# Side-chain replacements in a minibinder against a Chlorobiaceae association-domain protein

The binder covered a patch of strands and loops where phenylalanine, leucine and valine side chains lay beside an aspartate and two arginines. This surface belonged to the target, a Chlorobiaceae protein containing a calcium/calmodulin-dependent protein kinase II association domain. All structures and binding outcomes described here came from computation, and none was measured.

Target sequence: MITSTPPAMRYQNAEEVLSEWITGICTGKIEKVEQLYHEQAVLIPTFSPHTVSTTEGIRHYFEQLATRDNLQVRLYEKSLKKQFLGGSAWILSGTYAFEFEVDQLLLTFPSRFTFAVNLEYERPIIHHHSSQLPRNLS

Starting binder, 71 residues: MSITEEAERILREALEKAGDDPEEILAAIRRAARETGFPEVRPSSFKLPGWGPEDIVDVAIEFFEKLEEQQ

Co-folded model of the target and the binder:
Amino acid sequence: MITSTPPAMRYQNAEEVLSEWITGICTGKIEKVEQLYHEQAVLIPTFSPHTVSTTEGIRHYFEQLATRDNLQVRLYEKSLKKQFLGGSAWILSGTYAFEFEVDQLLLTFPSRFTFAVNLEYERPIIHHHSSQLPRNLS
Amino acid sequence: MSITEEAERILREALEKAGDDPEEILAAIRRAARETGFPEVRPSSFKLPGWGPEDIVDVAIEFFEKLEEQQ
């Protein structure tokens, strides 16, 4: 009987996953962004009212987002919080801003996020919730 | 009333009346642009793939805020 060697983990920490996500968005490499999401991942995206739970839906969302002129994501580094869930599972929470141009003006949309990742998976993002900060805070 | 406040008023009134029709929001952007002194604004720039009326309003309000900051 032949036994297999367990595969090495692709990502060594949750911050690496977040960094790859940001880089993929900022460089327009949407295939690499989609490849971070587990086949059973759930995405609740900033710029759609729909919860997305298929690989094809996640790719479509980011393909549409990437049509924005000069699309960037900027992490607010001091906002980042990390929680260990046991095993290889982690939660990252914080604030980043989506930036893109509309009618030649650069617009900024600060958004609160939560990533749930499991580093045992080649596609480690299992849940991603991203919501725009309320515009009018009193 | 500031540029942003006037634009927001116009856009939110249109949103209440528009239902799911993004073209009504684009028309409101044209009106807001004219009334706030920016007739060169192109409402078609706000017709983004996959965005509904609420999303277009949110983007447009930020846009007018940026215009105001540049004054």
């Amino acid at each position: 009987m032949i036994t297999s060697t367990p595969p090495a983990m692709r990502y060594q920490n949750a911050e690496e996953v977040l960094s790859e996500w940001i880089t993929g968005i900022c460089t327009g490499k949407i295939e690499k962004v989609e490849q971070l999401y587990h086949e059973q991942a759930v995405l609740i995206p900033t710029f759609s009212p729909h919860t997305v739970s298929t690989t094809e839906g996640i790719r479509h969302y980011f393909e549409q987002l990437a049509t924005r002129d000069n699309l960037q994501v900027r992490l607010y580094e001091k906002s980042l919080k990390k929680q260990f869930l046991g095993g290889s599972a982690w939660i990252l929470s914080g604030t980043y801003a989506f930036e893109f141009e509309v009618d030649q003006l650069l617009l900024t949309f600060p958004s609160r996020f939560t990533f749930a990742v499991n580093l045992e998976y080649e596609r480690p993002i299992i849940h991603h919730h991203s919501s725009q900060l309320p515009r009018n805070l009193s | 009333m500031s540029i942003t406040e006037e634009a927001e008023r116009i856009l939110r009134e249109a949103l209440e009346k528009a239902g799911d029709d993004p073209e009504e929001i684009l028309a409101a952007i044209r009106r807001a642009a004219r009334e706030t002194g920016f007739p060169e604004v192109r409402p078609s720039s706000f017709k983004l793939p996959g965005w509904g009326p609420e999303d277009i309003v949110d983007v447009a309000i930020e846009f007018f805020e940026k215009l105001e900051e540049q004054q």

The binder met the target through its third helix and the preceding loop. Each mutant was compared with the parent sequence, meaning the best design up to that point. Target residues are marked as such, and all others belong to the binder.

## S45N and I61V

Loop residue Ser45 hydrogen-bonded to target Asp103, and Ile61 in helix 3 lay against target Arg135. With S45N and I61V, the mutant ranked lower. Both new residues kept those contacts, but Arg42 lost its backbone hydrogen bond and packing with target Asp103, which may have outweighed gains at target Phe100 and Thr108.

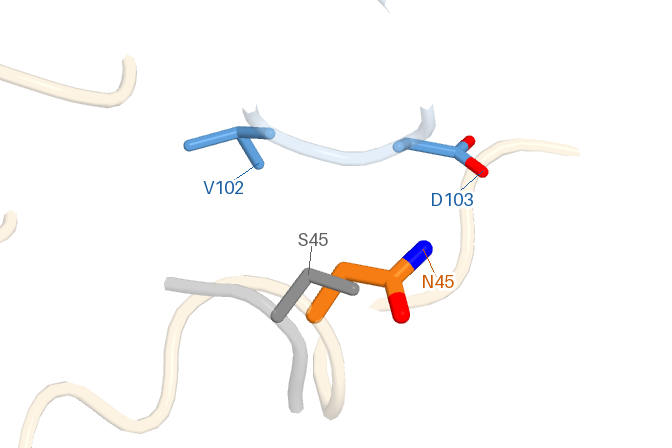
S45N beside target Val102 and Asp103, with the old side chain gray, the new one orange and target residues blue. Each close-up shows one of several predicted models, with close polar atoms joined by dashes; the text counts only contacts that most of the models share.

## E40R and F63N

E40R changed a loop residue that grazed target Asp103, while F63N replaced a helix 3 ring resting on target Val102, Asp103, Leu105 and Leu107. The pair was predicted to be severely damaging, and no reliable complex emerged. A polar amide probably suited this largely hydrophobic patch poorly, although Arg40 may have contributed.

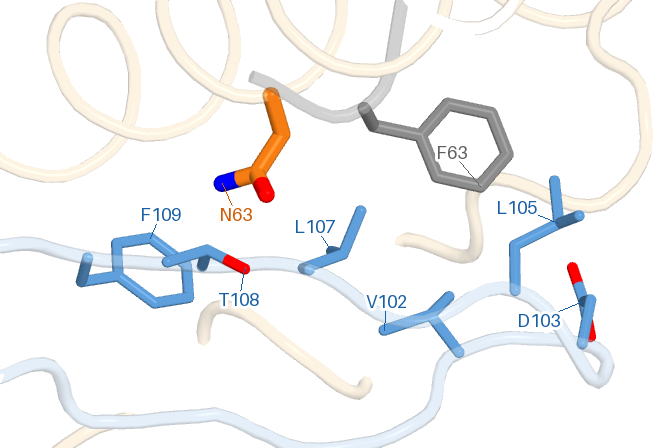
F63N among target Val102, Asp103, Leu105 and Leu107.

## S45N and I61Q

S45N again replaced the serine bonded to target Asp103, now with I61Q at the isoleucine touching target Arg135. This mutant ranked far lower and could not be placed with confidence. It differed from the first mutant only at position 61, suggesting that nonpolar packing against the target arginine suited that site better than an amide.

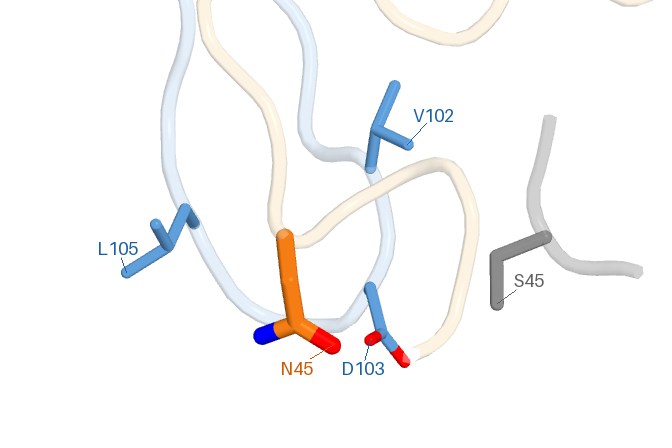
S45N overlaid on the parent pose, near target Val102, Asp103 and Leu105.

## W51F and E62A

W51F shrank the loop ring that contacted target Phe47, Arg68 and Phe100. E62A removed a helix 3 glutamate that lay on target Leu107 and Phe109 and formed a salt bridge with target Arg135. Together they were predicted to be strongly advantageous, and the mutant became the parent sequence.

Phe51 kept the tryptophan's partners and added target Leu65, Ala62 still touched target Phe109, and Asp55 gained contact with target Phe47. The smaller ring may have fitted better, and alanine may have spared a hydrophobic surface a nearby charge, but neither replacement was tested alone.

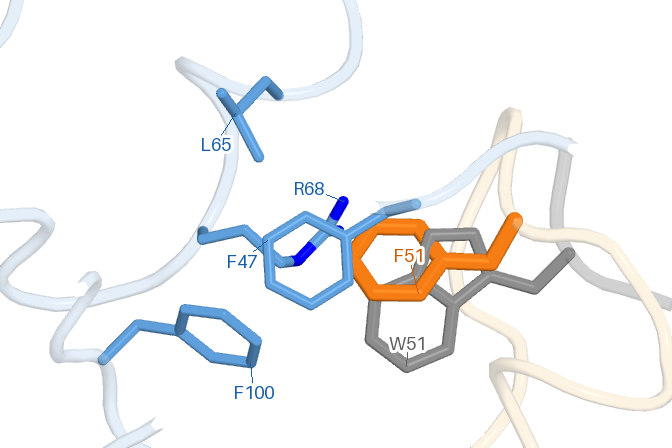
W51F among target Phe47, Leu65, Arg68 and Phe100.

## R42H and L48V

In the loop, R42H altered a residue whose backbone bonded to target Asp103, and L48V shortened one leaning on target Arg68. The result ranked lower than the parent sequence. His42 added a hydrogen bond to target Asp103 and Val48 kept its contact, but Phe51 lost target Leu65 and Phe100. That hydrophobic packing was perhaps worth more than the added bond.

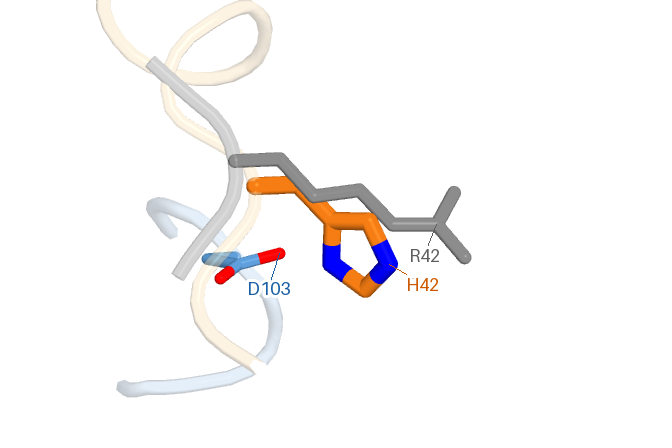
R42H next to target Asp103.

## L48Y and V59D

Leu48 rested on target Arg68, and Val59 in helix 3 on target Phe109. Introducing L48Y and V59D was predicted to be highly damaging, leaving no dependable binding pose. Burying a carboxylate against an aromatic ring was a likely cost, though the bulkier tyrosine could also have interfered.

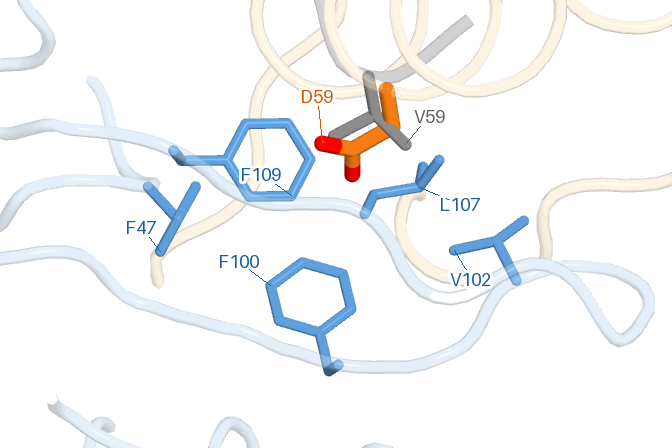
V59D superimposed on the parent pose, with target Phe47, Phe100 and Phe109.

## P53V and D58N

P53V and D58N both fell in helix 3, where Pro53 had no lasting target contact and Asp58 only brushed target Phe109 and Gln132. The mutant ranked higher and was carried forward. Its contacts were essentially unchanged, so they did not explain the gain.

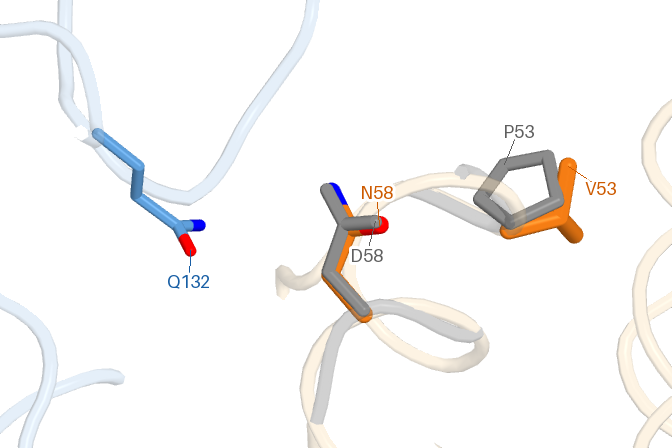
D58N and P53V, shown with target Gln132.

## L48D and F51T

L48D replaced the leucine on target Arg68, and F51T the ring seated among target Phe47, Leu65, Arg68 and Phe100. This combination ranked far lower, with no trustworthy pose. Two small polar residues probably could not supply the loop's hydrophobic packing, even with aspartate near a positive charge.

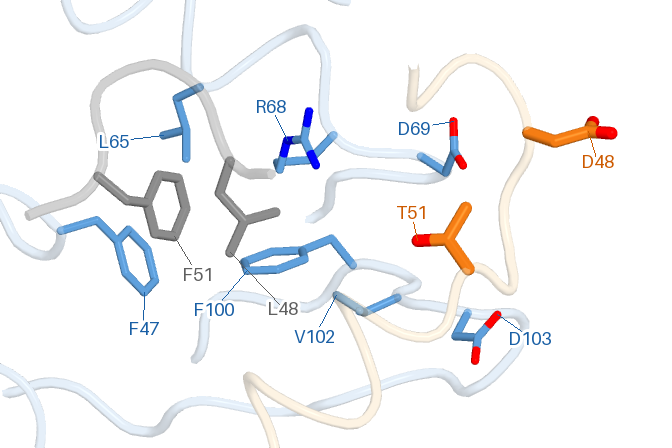
F51T and L48D laid onto the parent pose, near target Phe47, Leu65, Arg68 and Phe100.

## D55A and K66G

In helix 3, Asp55 touched target Phe47 and hydrogen-bonded to the backbone of target Ser48, while Lys66 lay across target Leu105 and Leu107. Trimming them with D55A and K66G was predicted to be advantageous, and both replacements entered the parent sequence.

Ala55 stayed on target Phe47, whereas Gly66 scarcely reached target Leu105. Asn58 gained a hydrogen bond and packing with target Gln132, and Val59 reached target Phe100, although Arg42 and Ser45 lost contacts with target Asp103. Smaller side chains may have let the helix settle differently.

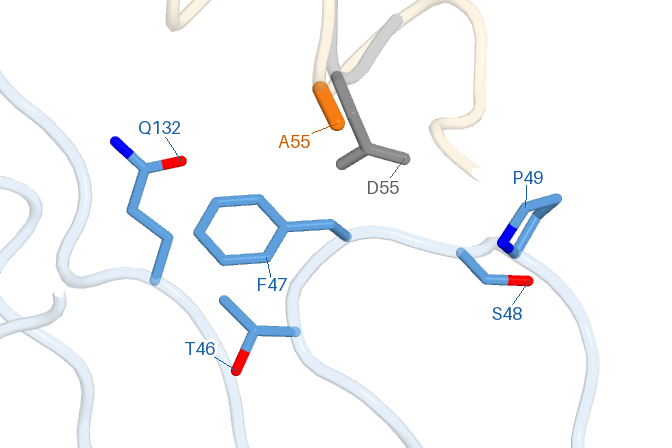
D55A beside target Phe47, Ser48 and Gln132.

## F51Y and I61E

F51Y added a hydroxyl to the ring in the pocket of target Phe47, Leu65, Arg68 and Phe100, and I61E replaced the isoleucine on target Arg135. The mutant ranked much lower and gave no convincing complex. A buried hydroxyl or lost nonpolar packing at position 61 could have been responsible.

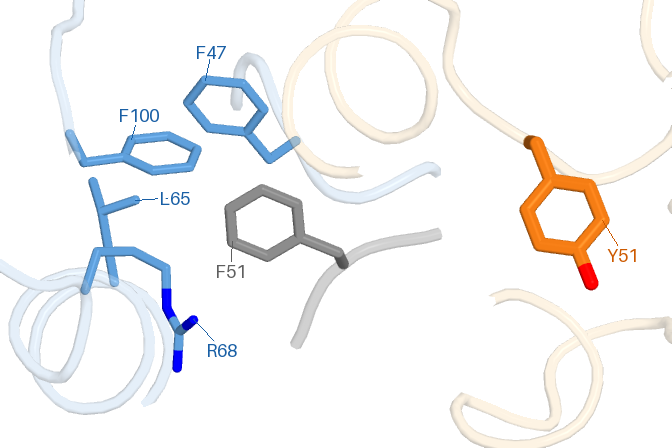
F51Y overlaid on the parent pose, among target Phe47, Leu65, Arg68 and Phe100.

## E8F and F51L

E8F changed a helix 1 residue that skimmed target Arg135, while F51L replaced the ring in the target pocket. These were predicted to be very damaging. Phe8 reached target Leu137, but Leu51 retained only target Phe47. Gly52 and Asn58 lost their hydrogen bonds to the target and Val59 left target Phe100, suggesting that the ring had also positioned its neighbors.

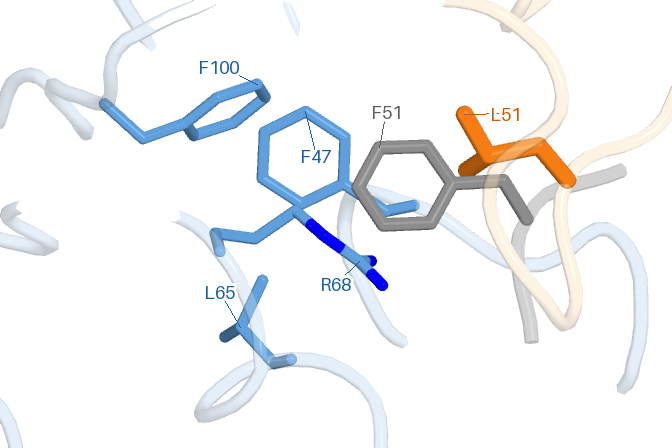
F51L with target Phe47, Leu65, Arg68 and Phe100.

## F51M and A55Y

F51M swapped the pocket ring for a flexible chain, and A55Y enlarged the alanine on target Phe47. The design ranked far lower. Met51 touched target Tyr61, Gln64 and Leu65, while Tyr55 kept target Phe47 and bonded to target Arg68. Despite further new bonds to that arginine, Gly52 lost its backbone bond to target Phe47, so the loop had probably shifted unfavorably.

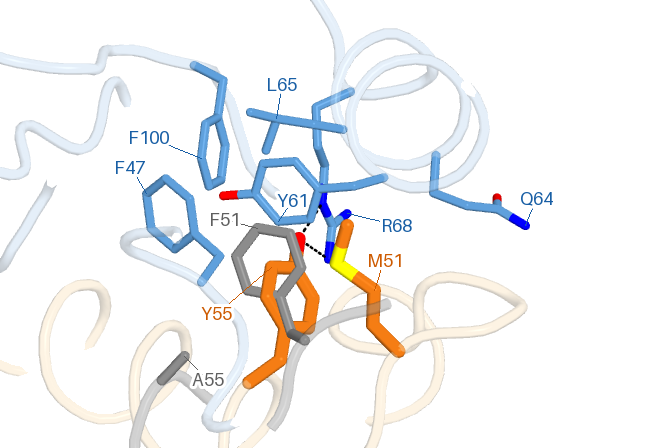
F51M and A55Y near target Phe47, Tyr61, Gln64, Leu65 and Arg68.

## K47V and F51W

K47V altered a loop lysine in marginal contact with target Arg68, and F51W returned tryptophan to the target pocket held by phenylalanine. The prediction was strongly damaging. Trp51 had the same partners as Phe51, and only the contact of Pro49 with target Gln64 disappeared, leaving the size of the drop largely unexplained.

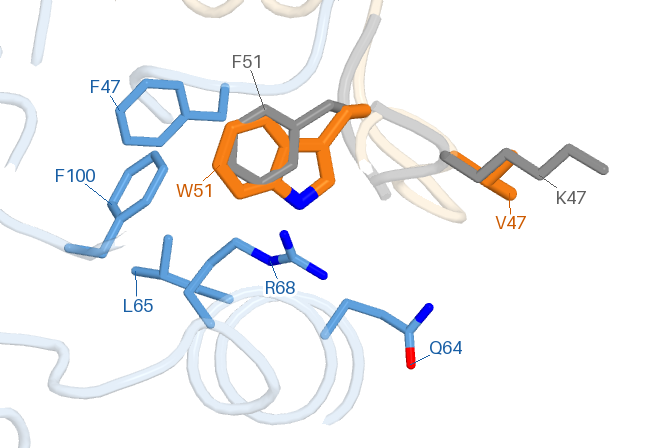
F51W and K47V with target Phe47, Gln64, Leu65, Arg68 and Phe100.

## E24K and F63V

Glu24 in helix 2 had no consistent target partner, whereas Phe63 covered target Val102, Asp103 and Leu105. E24K with F63V was predicted to be tolerated, ranking about level with the parent sequence, which was retained. Lys24 stayed clear of the interface, and Val63 met target Val102, Leu105 and Leu107. Position 63 apparently needed hydrophobic character more than a ring.

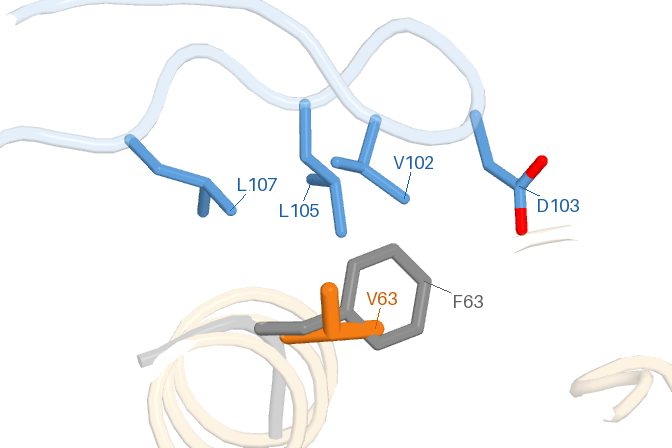
F63V against target Val102, Asp103, Leu105 and Leu107.

## G52N and L67A

G52N replaced the loop glycine that shared a backbone hydrogen bond with target Phe47, and L67A shortened the helix 3 leucine on target Leu105. The mutant ranked much lower, and its placement was uncertain. The backbone bond may have required glycine's conformational freedom, though lost leucine packing was also plausible.

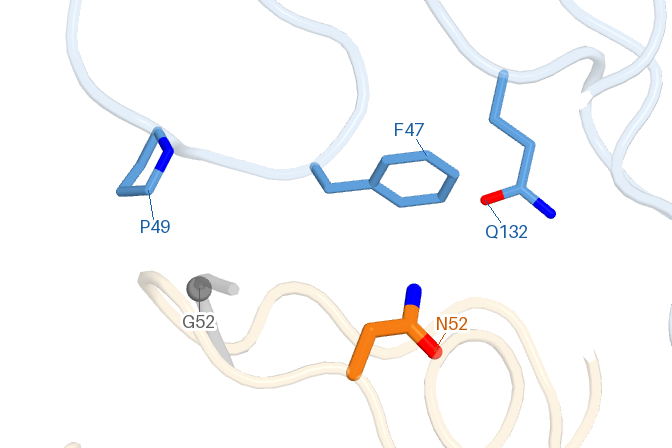
G52N laid onto the parent pose, beside target Phe47, Pro49 and Gln132.

## S45R and G66M

S45R and G66M put long side chains where serine bonded to target Asp103 and glycine hardly met target Leu105. They were predicted to be severely damaging, with no credible pose. Arginine may have been too long to replace the serine's bond. Bulk at position 66 was a less obvious cause, since lysine had fitted there earlier.

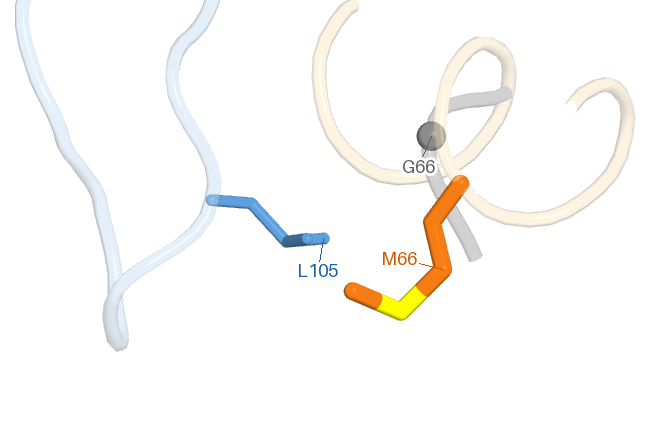
G66M superimposed on the parent pose, next to target Leu105.

## G50L and L67T

Loop residue Gly50 lightly touched target Phe47, Ser48 and Gln64, and Leu67 sat on target Leu105. After G50L and L67T, the design ranked far lower and lacked a reliable pose. Leucine might have crowded the loop, or threonine might have been too short and polar for the target leucine.

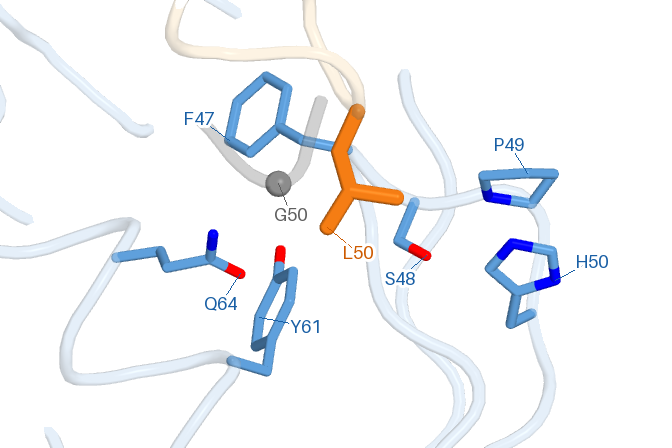
G50L overlaid on the parent pose, near target Phe47, Ser48 and Gln64.

## G52S and A62E

G52S changed the glycine bonded to the backbone of target Phe47, and A62E restored glutamate where alanine now contacted target Leu107 and Phe109. The pair was predicted to be highly damaging, and no confident complex formed. Glu62 had allowed a pose in the starting design, which cast some suspicion on Ser52.

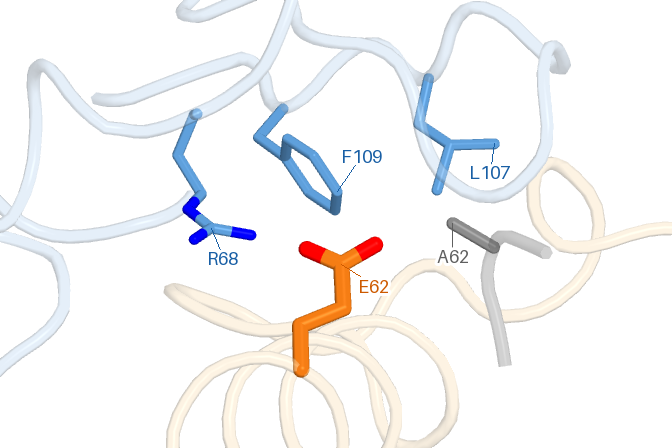
A62E laid onto the parent pose, with target Arg68, Leu107 and Phe109.

## V59F and E65L

V59F enlarged the valine against target Phe100 and Phe109, and E65L removed a helix 3 salt bridge to target Arg135. This mutant ranked far lower, without a well-defined pose. Crowding among the rings, loss of the charge pair, or both could have accounted for it.

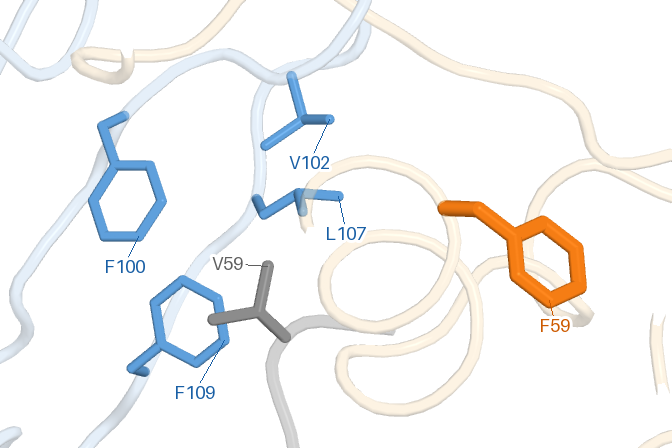
V59F superimposed on the parent pose, among target Phe100, Val102, Leu107 and Phe109.

## The design with W51F, P53V, D55A, D58N, E62A and K66G

The best design carried these six replacements, ranked far higher than the start and had a confidently predicted interface.

Final binder: MSITEEAERILREALEKAGDDPEEILAAIRRAARETGFPEVRPSSFKLPGFGVEAIVNVAIAFFEGLEEQQ

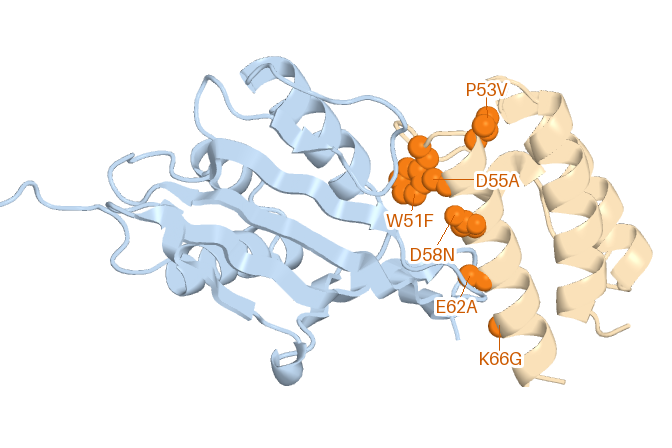
The final complex, with the target pale blue, the binder pale orange and side chains that differ from the start as orange spheres.

## What the predictions favored

The predictions favored a hydrophobic center, with Phe51 among target Phe47, Leu65, Arg68 and Phe100. Every mutant that replaced this phenylalanine ranked far lower, although each carried a second replacement. Helix 3 did best with compact nonpolar residues facing the target's rings: Ala55 on target Phe47, Val59 on target Phe100 and Phe109, and Ala62 on target Leu107 and Phe109. Phenylalanine or valine at position 63 covered target Val102 and Leu105, with Leu67 alongside, while Leu48 and Ile61 lay against target Arg68 and Arg135, respectively.

The favored polar links joined Ser45 to target Asp103, Asn58 to target Gln132, Glu65 to target Arg135, and the Gly52 backbone to target Phe47. As far as paired replacements could show, the predictions argued against polar residues at positions 48, 59, 61, 63 and 67, large side chains at 45, 55 and 59, and replacement of the loop glycines at 50 and 52.